# A helical minibinder against a DUF2917 domain

The target, from a DUF2917 domain-containing protein of Geobacteraceae: MEIGLDNGAVLGIDGRGQGFVLRCLAGCLWVTRGDGRDYFIKAGKTMEFGRSDSVVVEAWGEARVLFVTPVGKEREGIVAPAWHLVSTP

The starting design, an 89-residue minibinder: MSELERLIREEIRKEYRRAERIINSFSSPKMRLDAARHNARRAHFVLSIKFGASRVEVAKLINEYLKENGYDYKVSKEGYIESPPLKAQ

Modelled complex:
Amino acid sequence: MEIGLDNGAVLGIDGRGQGFVLRCLAGCLWVTRGDGRDYFIKAGKTMEFGRSDSVVVEAWGEARVLFVTPVGKEREGIVAPAWHLVSTP
Amino acid sequence: MSELERLIREEIRKEYRRAERIINSFSSPKMRLDAARHNARRAHFVLSIKFGASRVEVAKLINEYLKENGYDYKVSKEGYIESPPLKAQ
């Protein structure tokens, strides 16, 4: 799933019991895990998240994000991550 | 009160008004808690950088805002939400 984010846009991602991969394609992302740890991810950087993870992603400047299930696990029964985008004013 | 503190307090108010809107957009209690943690860390970090203010002083001013506005939690010197947890949202 690839999403363009305006500055300050917030994206919630829940793997729904599955791991997922987050890649910053453009701009910068402030990412917070459900345990409260936070990360600043620049364009070209990738992070992997485990089965119990959810994240809140915020764009710092205009950004573009890609999130997918782990490579090679696109077999039957794999559930896509749930996501919810909040536009900012 | 110094002019700097007044400006920081005003910016805290703006940040938490934005945070409330974002948190309330999520229907899941888990995602609302994740969003609250995200925004607490974001607010502390952004204000520290914007005003060149110490992490401890920014956290102090945020905690004053939280108390004055009826929040039932506080933040650490690094901007992490502390007890009581928000798990009952």
């Amino acid at each position: 799933m690839e999403i363009g984010l305006d500055n300050g846009a917030v994206l919630g991602i829940d793997g729904r019991g599955q791991g997922f991969v987050l890649r910053c394609l453009a701009g910068c992302l402030w990412v917070t895990r459900g345990d409260g740890r936070d990360y600043f991810i620049k364009a070209g950087k990738t992070m992997e998240f485990g089965r119990s993870d959810s994240v809140v992603v915020e764009a710092w400047g205009e950004a573009r994000v890609l999130f997918v299930t782990p490579v090679g696990k696109e077999r039957e029964g794999i559930v896509a991550p749930a996501w919810h985008l909040v536009s900012t004013p | 009160m110094s002019e700097l503190e007044r400006l920081i307090r005003e910016e805290i108010r703006k940040e938490y008004r934005r945070a409330e809107r974002i948190i309330n957009s999520f229907s899941s209690p888990k995602m609302r808690l994740d969003a609250a943690r995200h925004n607490a860390r974001r607010a502390h970090f952004v204000l520290s950088i914007k005003f060149g203010a110490s992490r401890v002083e920014v956290a102090k001013l945020i905690n004053e805002y939280l108390k004055e506005n009826g929040y039932d939690y506080k933040v650490s010197k690094e901007g992490y939400i502390e007890s009581p947890p928000l798990k009952a949202q």

The site is a surface of strands and adjoining loops. Binder helix 1 and the following loop meet target G8, V10, G12, H84 and V86. Helix 2 crosses target W30, T32, V56 and W60, and forms salt bridges with target D14, D38 and E58.

All structures and binding outcomes here are computed, not measured. Each trial makes replacements in the best binder so far, called the reference.

## Trial 1

If F26L and R42Q are made, the binder is predicted to bind far worse. In the reference, F26 covers target G12, H84 and V86, and R42 pairs with target E58. The variant cannot be placed reliably, perhaps because it gives up both an aromatic ring and a charge.

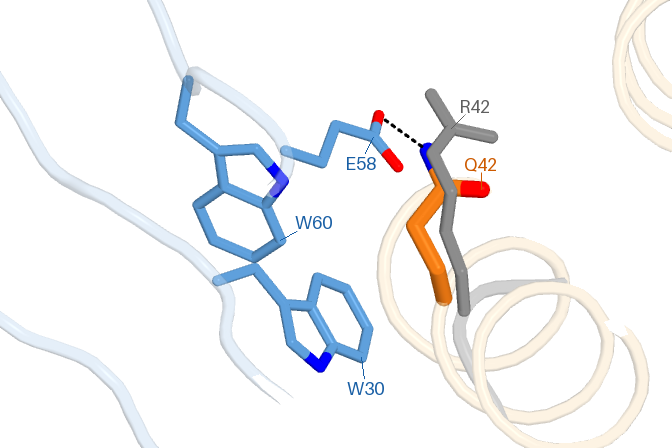
R42Q near target W30, E58 and W60, with the old side chain gray, the new one orange and target residues blue. Only one of the repeated predictions is pictured each time, with dashes for its possible hydrogen bonds; the text goes by what most predictions agree on, which may be fewer bonds.

## Trial 2

With F45M and Y80F installed, the design is a superior binder in the model and becomes the reference. M45, in helix 2, keeps the contacts with target W30 and W60, while binder R41 and R42 now also reach W30. Loop residue Y80 only grazed target G36 and D38; F80 rests against G36 and R37. Flexible methionine and a ring without its hydroxyl may both seat more closely, but their contributions are not separated.

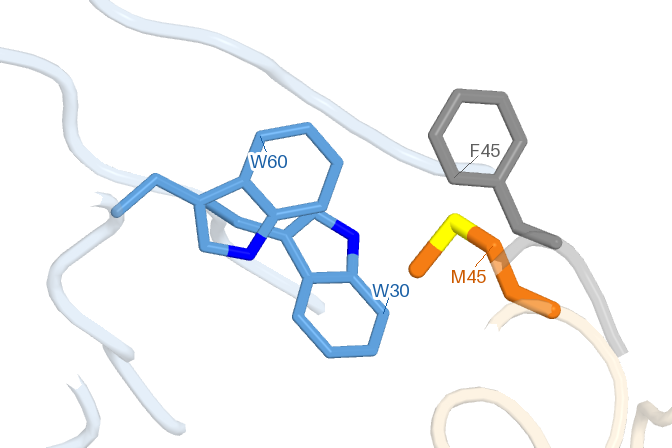
F45M beside target W30 and W60.

## Trial 3

Taken together, R21G, I22T and M45F appear to disfavor predicted binding strongly. G21 loses a marginal contact with target P89, T22 touches target V10 and V86, and F45 meets target W60 without W30. Binder S25 also loses its side-chain hydrogen bond to target H84. Glycine and threonine, both poor helix formers, may unsettle helix 1.

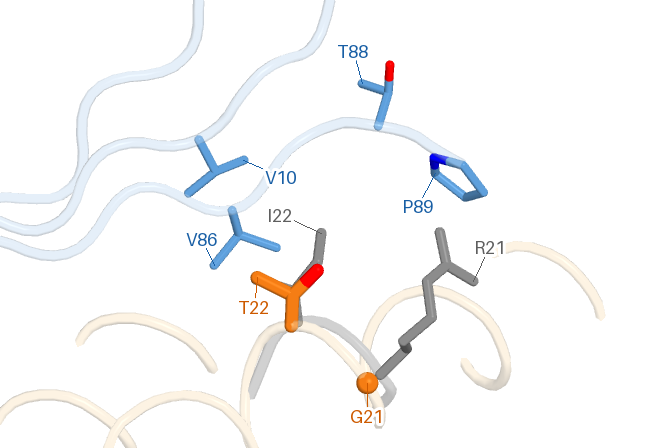
I22T and R21G near target V10, V86, T88 and P89.

## Trial 4

If R18K, R21P, S25D and R42Q are made, the binder is expected to bind far worse. The pose changes: position 18 loses its hydrogen bond to target G8, and position 25 its bonds to target H84. Q42 now bonds to the G8 backbone, abandoning target W30 and E58. Proline within helix 1 is one plausible cause.

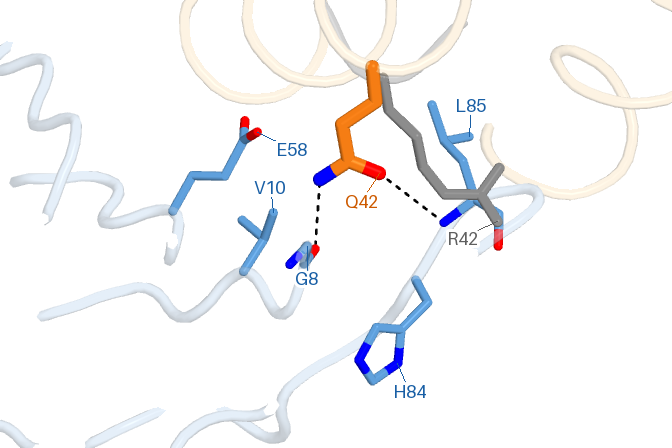
R42Q with target G8, V10, E58, H84 and L85, the old binder laid onto the new pose.

## Trial 5

With D34H, R37D and L86F installed, the design is predicted to be a superior binder, and all three are carried forward. In helix 2, H34 trades a hydrogen bond to target S54 for packing against it, and D37, like the arginine, only brushes target G34. Loop residue F86 reaches G34, which leucine did not, and binder M31 extends to target I13 and D14. Glycine leaves its backbone exposed, which may suit a flat ring.

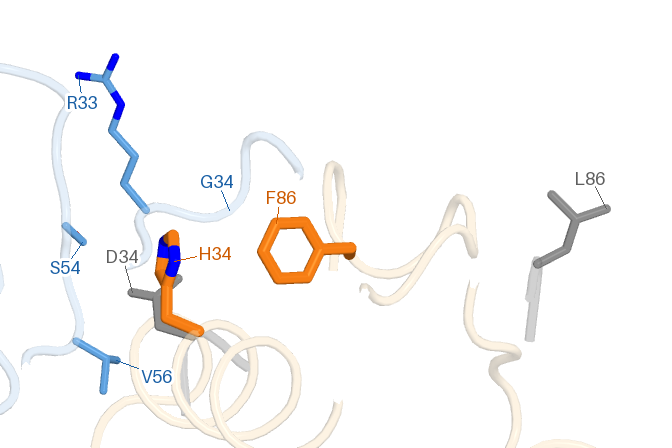
D34H and L86F with target R33, G34, S54 and V56.

## Trial 6

As a set, I22R, S25D, H38I and F80T appear highly unfavorable to computed binding. No dependable pose emerges. In the reference, H38 lies against target W30, T32 and V56 and hydrogen-bonds to T32 and E58, bonds an isoleucine side chain cannot make. R22 also puts a charge where isoleucine met nonpolar target V10, so several causes are possible.

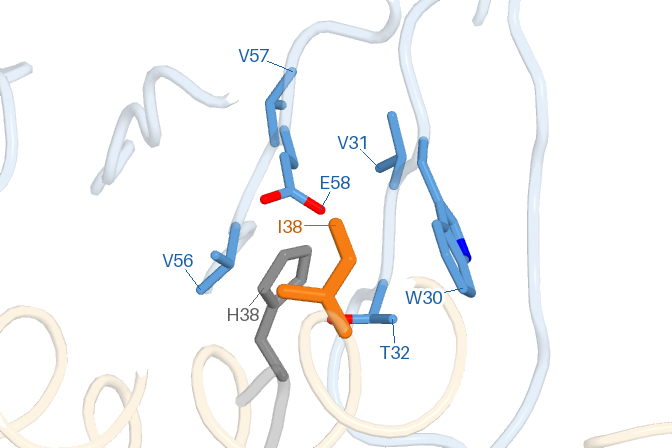
H38I among target W30, T32, V56 and E58.

## Trial 7

If V46L, V56E and D72N are made, the binder is predicted to bind about equally well. These positions, in helix 2, helix 3 and a loop, make no lasting target contact before or after, which fits the result. The reference stays.

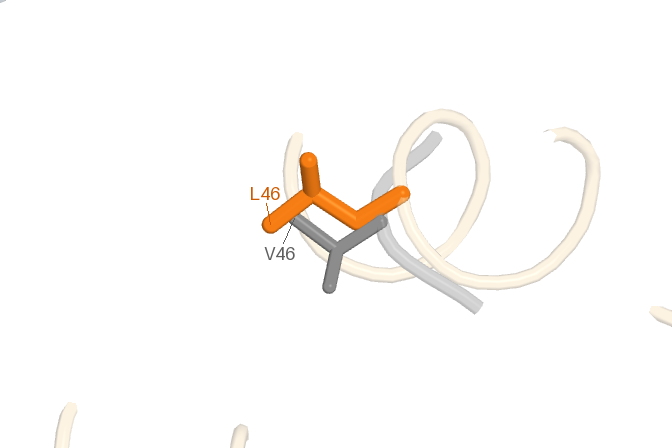
V46L, with no target residue close enough to draw.

## Trial 8

With D37R, R42K and F80E installed, the design is a far inferior binder in the model. K42 retains target W30 and the E58 salt bridge, and R37 still only skims target G34. However, E80 loses the ring's packing against target G36 and R37, and binder F86 leaves G34. These loop contacts are the likelier explanation.

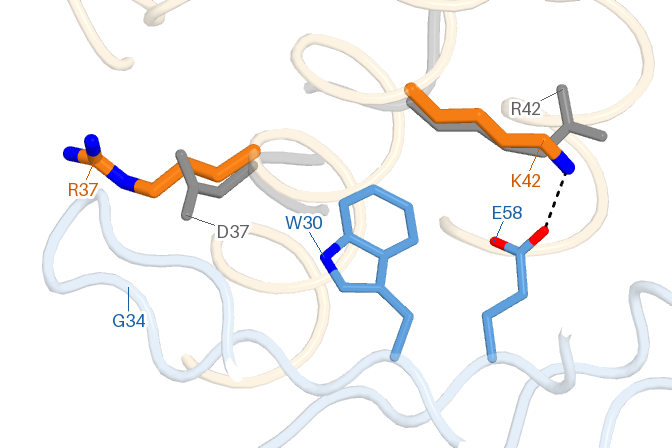
R42K and D37R with target W30, G34 and E58.

## Trial 9

Together, V46L, I49E, R55P and V56E appear to favor predicted binding, and the variant becomes the reference. None of these residues in helices 2 and 3 touches the target steadily, so contacts do not explain the gain. V46L and V56E were part of a neutral set in trial 7, hinting that I49E or R55P acts through the binder's own fold or charge.

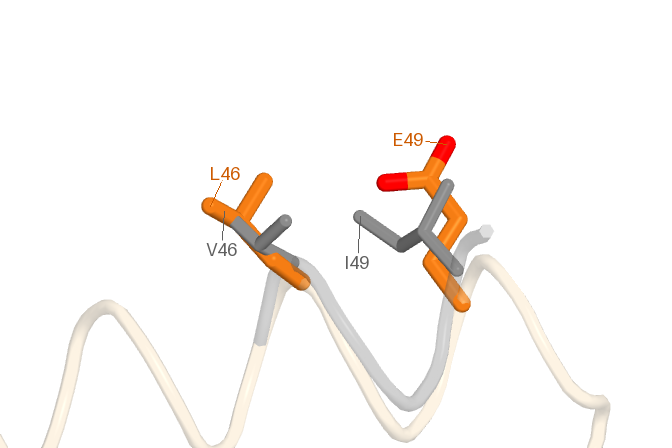
V46L and I49E, with no target residue close enough to draw.

## Trial 10

If I22T, H38R, R41H and F80Y are made, binding is expected to be far worse. The model finds no trustworthy arrangement. Arginine is probably too long for the niche H38 occupies among target W30, T32 and V56, and histidine is a short, mostly neutral substitute for R41 in its salt bridge with target D38. Neither effect is isolated.

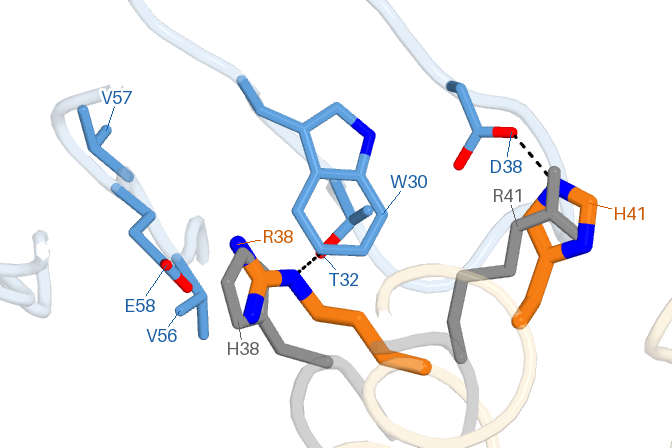
H38R and R41H near target W30, T32, D38, V56 and E58.

## Trial 11

With R42K, M45N and P55F installed, the design is predicted to be an inferior binder. K42 again preserves the bridge to target E58, and position 55 stays clear of the target. Short, polar N45 loses methionine's contact with target W30, a plausible cost. Binder R18 and R21 also lose hydrogen bonds to the backbone of target G8 and S87.

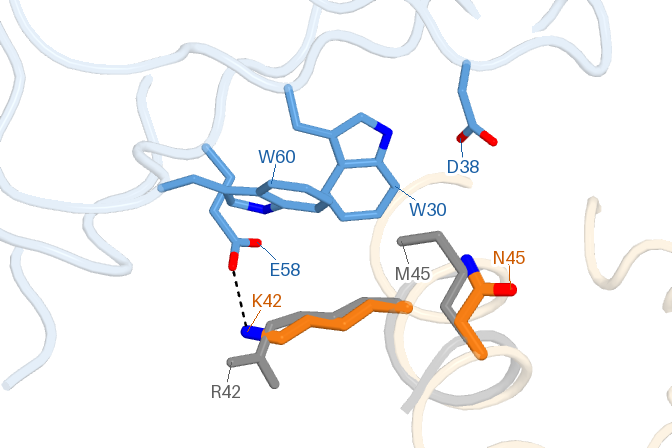
R42K and M45N near target W30, D38, E58 and W60.

## Trial 12

In combination, M31K, R42T, M45R and F86Q appear to disfavor modelled binding strongly. The pose becomes uncertain. Charged or polar groups replace the nonpolar residues that met target G12, I13, W30 and G34, and threonine cannot form a salt bridge with target E58. Any of these could contribute.

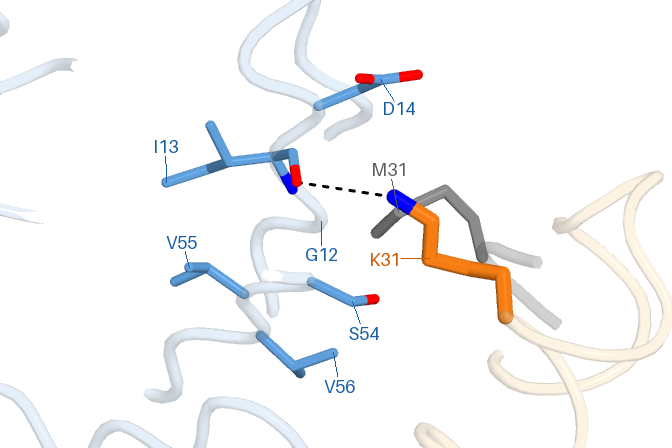
M31K beside target G12, I13, D14 and S54.

## Trial 13

If F26L, K30Q and F86L are made, the binder is predicted to bind far worse. L26 keeps target H84 but loses G12 and V86, suggesting that leucine cannot span this patch. Neutral Q30 forfeits the salt bridge to target D14, and L86 falls short of target G34. Helix 1 also loses its hold on target G8, V10 and S87.

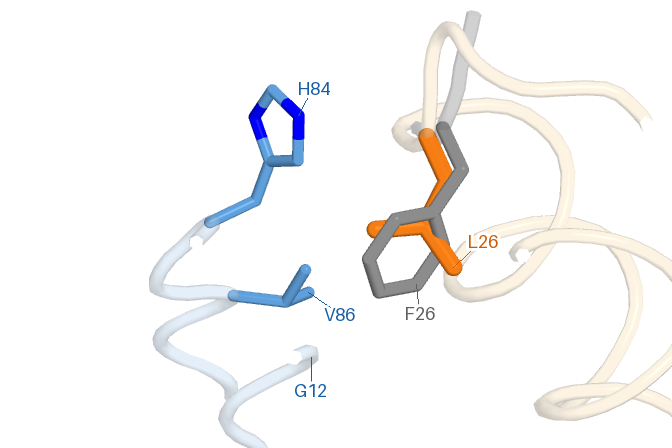
F26L against target G12, H84 and V86.

## Trial 14

With S25I and F86L installed, the design is computed to be an inferior binder. I25 touches target V86 but loses the hydrogen bonds to target H84, and L86 again misses target G34. Binder R18 and R21 also release the target backbone. The added nonpolar contact apparently does not repay these losses.

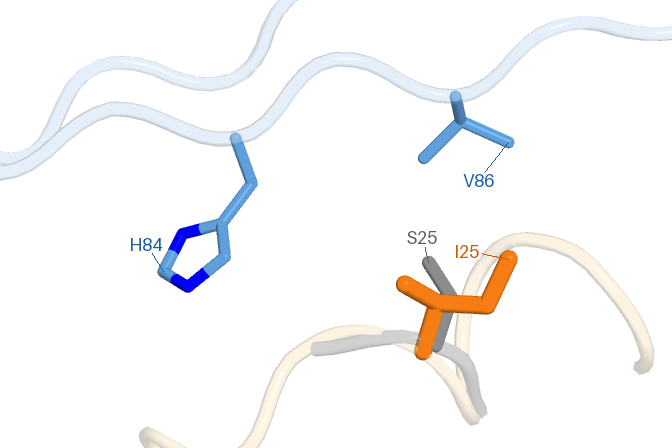
S25I beside target H84 and V86.

## Trial 15

As a pair, R41I and R42I appear to weaken predicted binding greatly. Both arginines lay against target W30, while R41 paired with target D38 and R42 with E58. I41 now touches target G36 and I42 keeps W30, but both salt bridges vanish. A ring flanked by acids seems to suit arginine, with its long stem and charged tip.

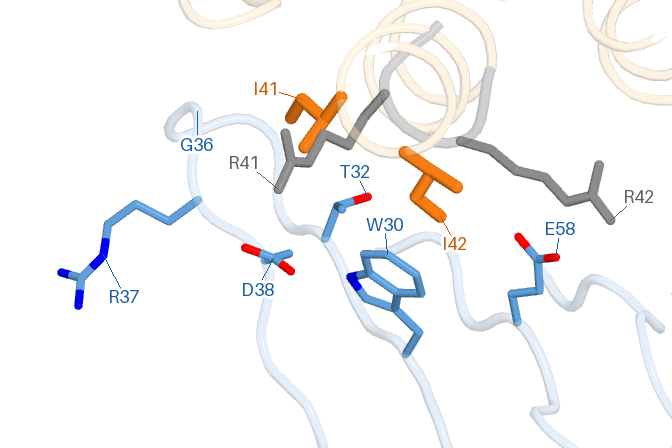
R41I and R42I near target W30, G36, D38 and E58.

## Trial 16

If F26Y, A35L, R41F and F80Y are made, the binder is expected to bind far worse. Y26 gains hydrogen bonds to the backbone of target G12 and H84 but loses V86, and L35 presses more fully on target V56. F41 keeps target W30 without the D38 salt bridge, Y80 only grazes target G36, and binder K30 loses its bridge to target D14. The lost charge pairs may outweigh the new contacts.

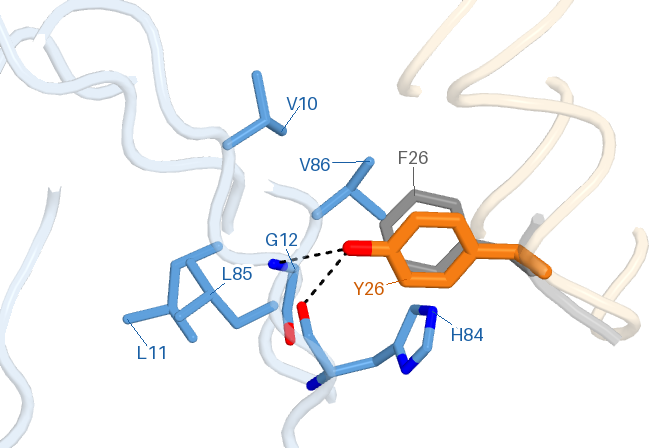
F26Y among target V10, G12, H84 and V86.

## The final design

The best design is the reference from trial 9: MSELERLIREEIRKEYRRAERIINSFSSPKMRLHAADHNARRAHMLLSEKFGASPEEVAKLINEYLKENGYDYKVSKEGFIESPPFKAQ

It carries D34H, R37D, F45M, V46L, I49E, R55P, V56E, Y80F and L86F. It is predicted to bind far better than the start, with a confidently modelled interface.

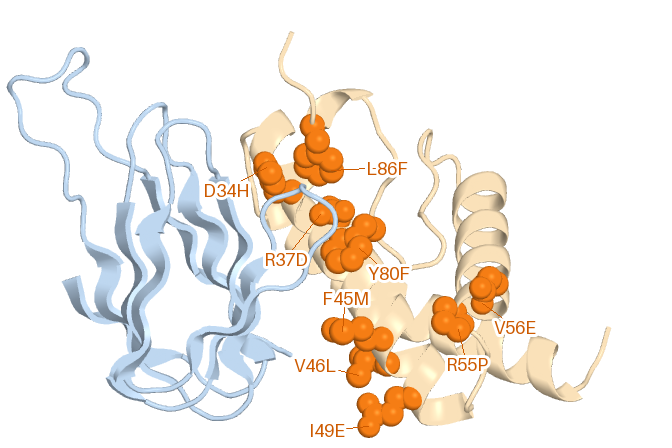
The final complex, with the target pale blue, the binder pale orange and side chains that differ from the start as orange spheres.

## What this target wants

Every trial combined replacements, so preferences at single positions are inferences. In helix 2, the predictions favor H38 for both packing and hydrogen bonding at target T32, V56 and E58. They favor R41 and R42 across target W30, paired with D38 and E58, and flexible, nonpolar M45 beside the same ring. Binder K30 supplies a charge for target D14, M31 covers target G12 and I13, and H34 lies against target R33 and S54.

Along helix 1 and its loop, they favor R18 and R21 reaching the target backbone, nonpolar I22 at target V10, small, polar S25 at target H84, and aromatic F26 over target G12 and V86. Binder F80 and F86 provide rings for the target loop around G34 and G36.

The predictions argue against removing the salt bridges, making the nonpolar contacts polar, shrinking the phenylalanines, or placing glycine or proline within helix 1.